The target was the Bola-like protein.

Target sequence: MSARTDAEAEQNQITSGVTPDTLTSSLKEKLEATHVEIMDLSGGCGQMYEAIIVSPQFAKKTTLARHRLVNAALKQEIAAIHAWTPKCHTPEEWEKKKAAS

Starting minibinder sequence: SNNLLPPNSPEYREYLATDLIFMMKSIEEIVLESEEDVDEDHVMSLFEEQLEQKKQVPPKVIKKMLKELRKYFKKVKKRKN

All structures and binding effects described here were predicted by computation, not measured.

With H to W at position 42 and K to I at position 54, predicted binding suffered greatly against the starting design, which remained the reference. Binder position 42, in the second helix, kept its backbone hydrogen bond to target R68. In the following loop, I54 lay against target K75, I78 and A79 but could not replace lysine's hydrogen bonds to the backbone of target I81 and H82. Contacts with target T85 also lapsed, and these losses probably outweighed the new packing.

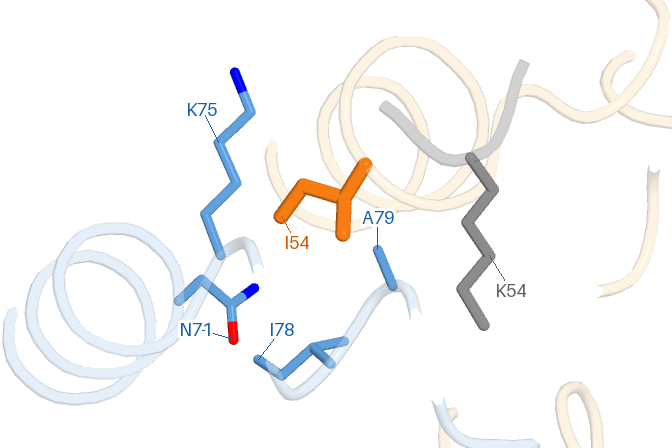
K to I at position 54 beside target N71, K75, I78 and A79, with the old side chain gray, the new one orange and target residues blue. Throughout, dashed lines are the polar contacts of just the one model drawn; the description keeps to bonds found in a majority of the models.

Carrying I to T at position 30 and K to D at position 54, the binder formed a far weaker predicted interaction than the reference and could not be placed reliably. Its I30, in the first helix, had rested on target T63, L64 and H67. Threonine offers that patch less nonpolar surface, and aspartate cannot donate lysine's hydrogen bonds, so either could have been responsible.

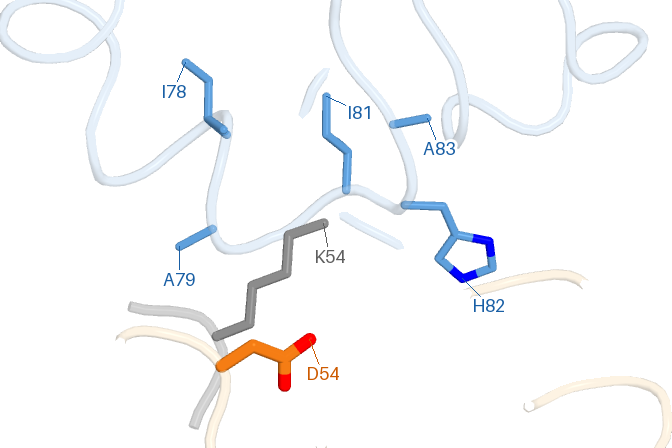
K to D at position 54, overlaid on the reference pose near target I78, I81 and H82.

Introduced into the reference, Y to L at position 15 and H to F at position 42 produced a large loss in computed binding. No dependable pose emerged. Binder Y15 had leaned on target H82, a ring that leucine may cover less well, although the two substitutions could not be separated.

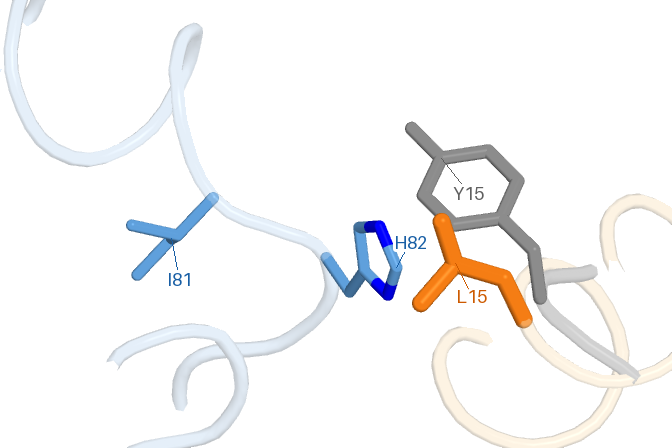
Y to L at position 15, overlaid on the reference pose near target I81 and H82.

When I to L at position 30 and E to H at position 33 were made, modelled binding went down sharply and the pose became uncertain. Binder E33 had only grazed target T63, whereas I30 had sat against the target helix. Leucine is similarly hydrophobic but branches differently, so shape may have mattered.

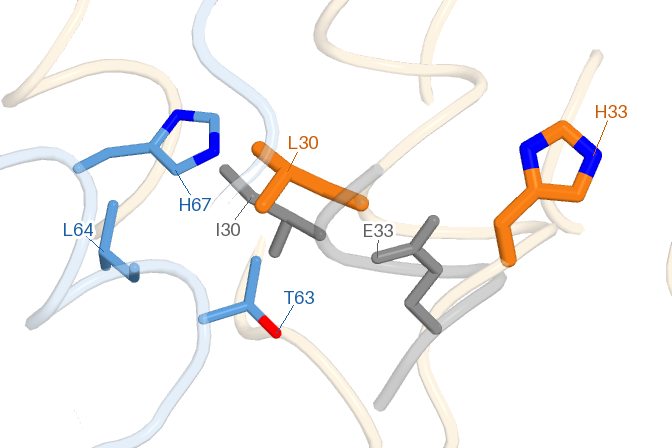
I to L at position 30 and E to H at position 33, with target T63, L64 and H67.

Within the binder, F to L at position 22 and K to Y at position 54 greatly decreased predicted affinity, leaving no trustworthy pose. The ring of binder F22 had spread across target L41 and the strand residues M48, A83, W84 and T85. Leucine would presumably cover less of this surface, while tyrosine would remove the ammonium group that had bonded to the target backbone.

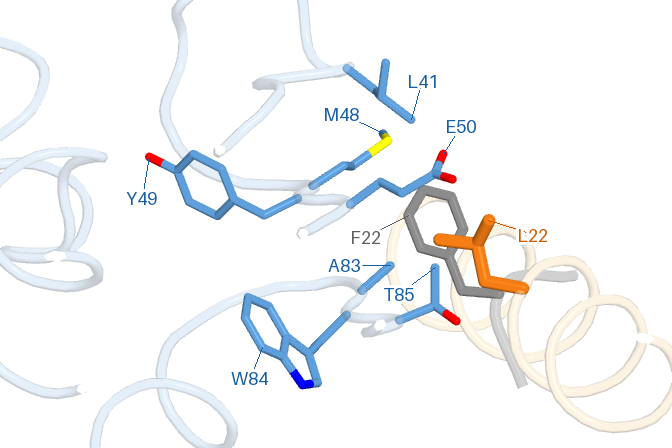
F to L at position 22, overlaid on the reference pose near target L41, M48, A83, W84 and T85.

Once D to E at position 19 and S to A at position 34 were made, predicted recognition of the target deteriorated. Binder D19 had scarcely reached target H82 and A83, and the longer E19 settled against H82. Binder position 34 stayed at the fringe of target T63, and K54 gained a hydrogen bond to the backbone of target I78. These contacts did not explain the decline.

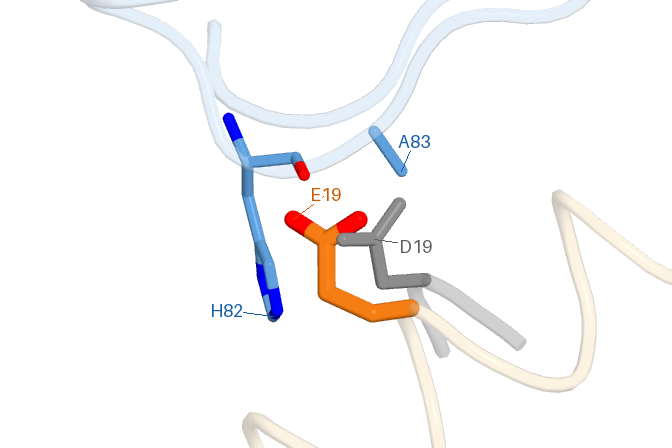
D to E at position 19, with target H82 and A83.

As for S to T at position 26 with E to L at position 33, computed binding suffered heavily. Binder T26 preserved serine's hydrogen bond to target T85, and L33 merely brushed target T63, as glutamate had. The contacts offered no explanation, though leucine may have been poorly suited to a position with so little to bury it.

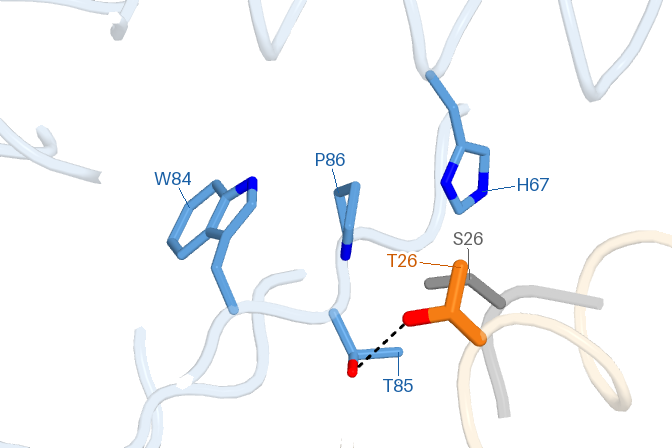
S to T at position 26, with target H67, W84, T85 and P86.

Carrying T to M at position 18 and F to M at position 22, the mutant was predicted to bind more weakly than the reference. Binder M18 still met target M48. M22 retained most of phenylalanine's partners but lost target W84, and binder K25 came away from target T85. A flexible chain may have matched the strand surface less well than a flat ring.

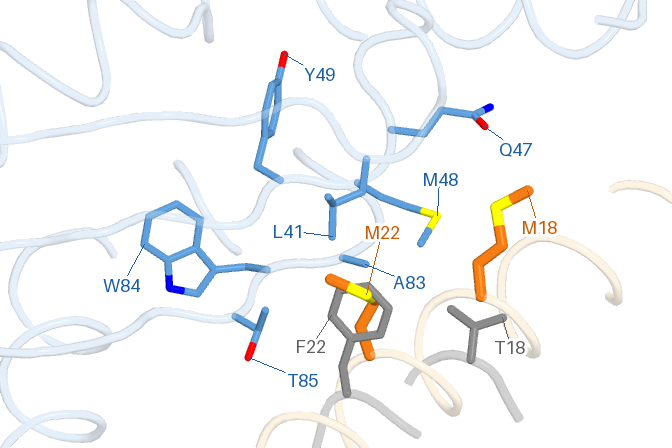
F to M at position 22 and T to M at position 18, with target L41, M48, A83, W84 and T85.

Introduced together, D to A at position 19 and V to L at position 57 produced a large gain in predicted binding, and this mutant became the reference. Binder A19 only skimmed target H82 and A83, and loop position 57 made no lasting contact before or after. Elsewhere, the hydrogen bond to target T85 passed from binder S26 to the backbone of F22, and binder K54 exchanged the backbone of target H82 for that of I78. Removing a carboxylate that was costly to desolvate may have helped, but neither substitution was tested alone.

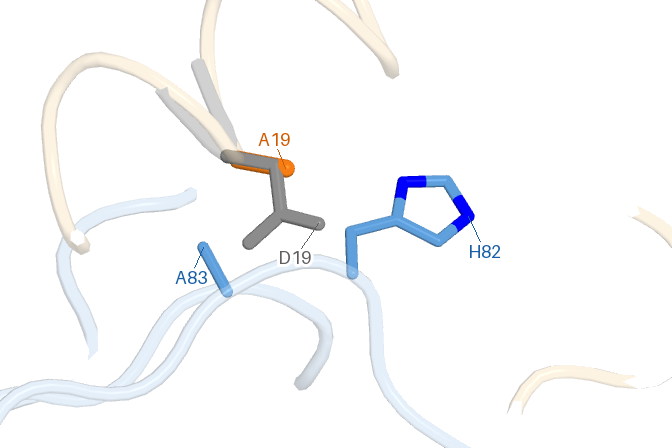
D to A at position 19, with target H82 and A83.

When Y to L at position 15 and V to M at position 43 were made in this new reference, expected binding went down steeply. Binder L15 still touched target H82 and M43 still touched target L64, but binder F22 lost its backbone hydrogen bond to target T85. The reshaped side chains may have shifted how the helices were seated.

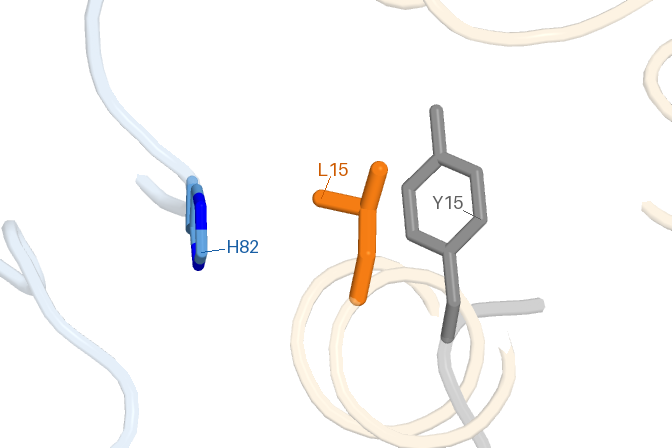
Y to L at position 15, with target H82.

Within the binder, A to L at position 19 and I to V at position 30 greatly decreased computed affinity, and no reliable pose was found. Leucine may have crowded target H82 and A83, while valine, one carbon smaller than isoleucine, may have left target T63, L64 and H67 less well covered.

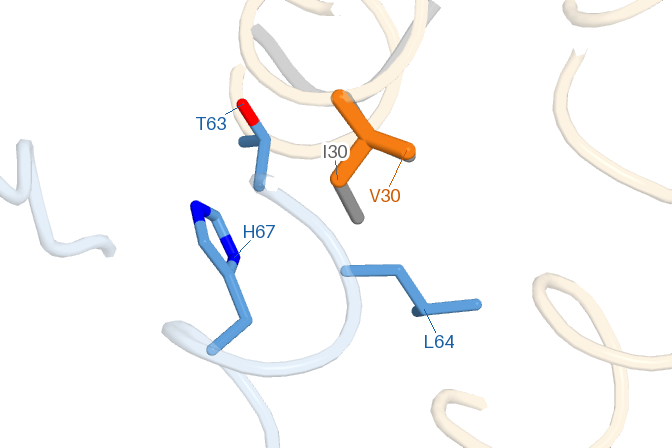
I to V at position 30, with target T63, L64 and H67.

After I to H at position 30 and E to W at position 49, modelled recognition deteriorated severely, with the binder's placement unresolved. Histidine put a polar ring where an aliphatic chain had met the target helix. Tryptophan removed the charge with which binder E49 had formed a salt bridge to target R68. Both were plausible costs.

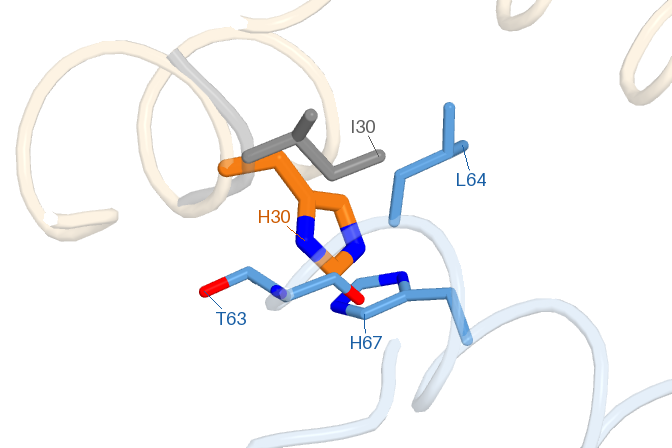
I to H at position 30, overlaid on the reference pose near target T63, L64 and H67.

In the case of A to S at position 19 with S to T at position 26, predicted binding improved, and the mutant became the reference. Binder S19 formed a hydrogen bond to the backbone of target H82, which alanine's side chain could not do. Binder S26 had made only glancing contacts, whereas T26 bonded to target T85 and rested against H67, plausibly helped by its added methyl group. Binder F22 traded its backbone bond to target T85 for packing. Threonine had earlier fared badly alongside binder L33, suggesting that this leucine or the earlier background caused that loss.

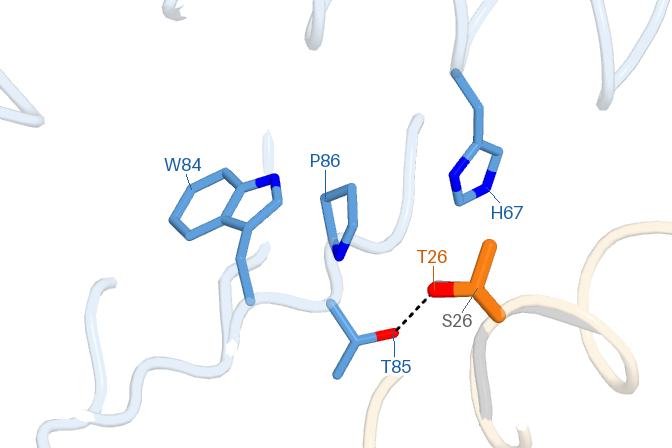
S to T at position 26, with target H67, W84, T85 and P86.

Carrying S to E at position 19 and T to E at position 26, the binder formed a far weaker computed interaction than the reference. Its E19 touched target H82 without serine's hydrogen bond, and E26 bonded to target H67 instead of T85. Despite new contacts at target H82, binder F22 lost target W84 and T85, and binder K25 lost its salt bridge to target E50. The long, charged side chains probably displaced the first helix.

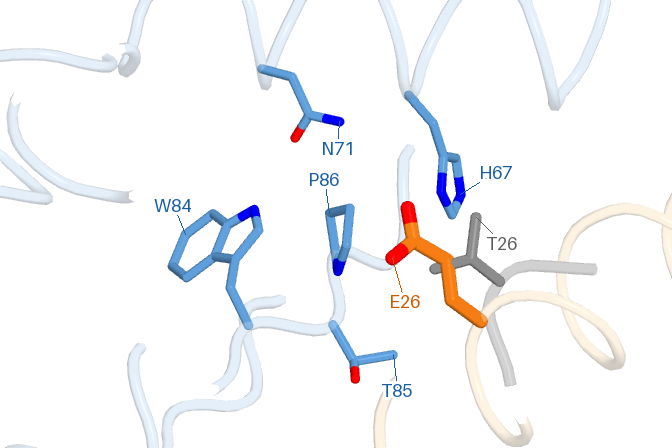
T to E at position 26, with target H67, N71, W84 and T85.

Introduced into the reference, T to I at position 18 and H to G at position 42 produced essentially no net change in predicted binding and were not retained. Binder I18 still met target M48. G42 kept the backbone hydrogen bond to target R68, which required no side chain, although binder S45 lost its own bond to that arginine.

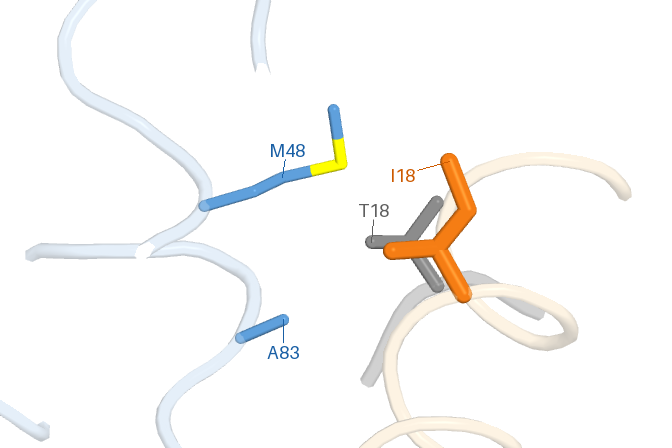
T to I at position 18, with target M48 and A83.

When E to Q at position 33 and N to Q at position 81 were made, modelled binding stayed about level, and the reference was kept. Binder Q33 remained marginal to target T63, and the binder's terminal residue had no persistent contact. The charge at position 33 therefore seemed dispensable when the side chain stayed similar in size and polarity.

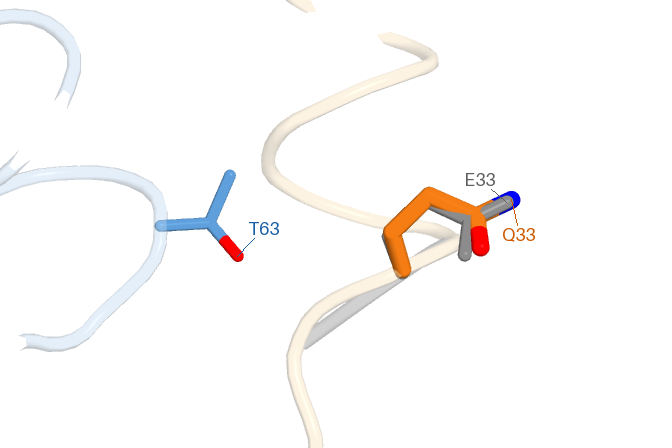
E to Q at position 33, with target T63.

The best design combined D to S at position 19, S to T at position 26 and V to L at position 57. Its interface was modelled with confidence, and it was predicted to bind far better than the start.

Final sequence: SNNLLPPNSPEYREYLATSLIFMMKTIEEIVLESEEDVDEDHVMSLFEEQLEQKKQLPPKVIKKMLKELRKYFKKVKKRKN

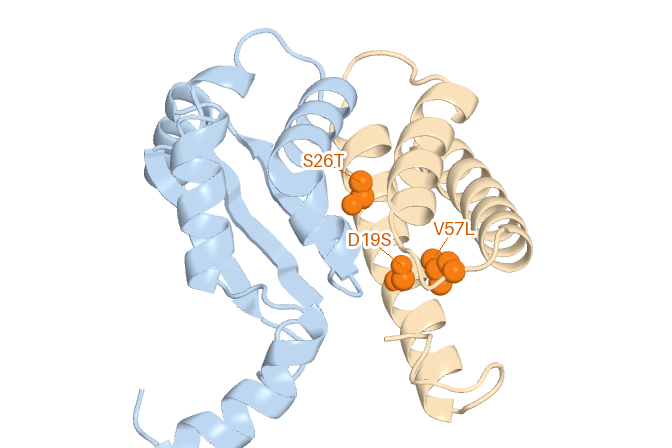
The final complex, with the target pale blue, the binder pale orange and side chains that differ from the start as orange spheres.

The predictions favored a binder with aromatic F22 on the target's strands, Y15 against target H82, and aliphatic I30, V43 and L46 on the target helix around L64. Small hydroxyl-bearing residues suited binder positions 19 and 26, bonding to the target's H82 backbone and T85. Around these, binder K25, E29 and E49 formed salt bridges with target E50, K87 and R68, respectively, while binder K54 bonded to the backbone of target I78 and I81. Binder positions 18, 33 and 42 tolerated some variation.

The predictions disfavored acidic or bulky residues at binder position 19, glutamate at 26, leucine or histidine at 33, and every replacement tried for Y15, F22, I30 and K54. Because substitutions always came in pairs, each of these preferences remained an inference.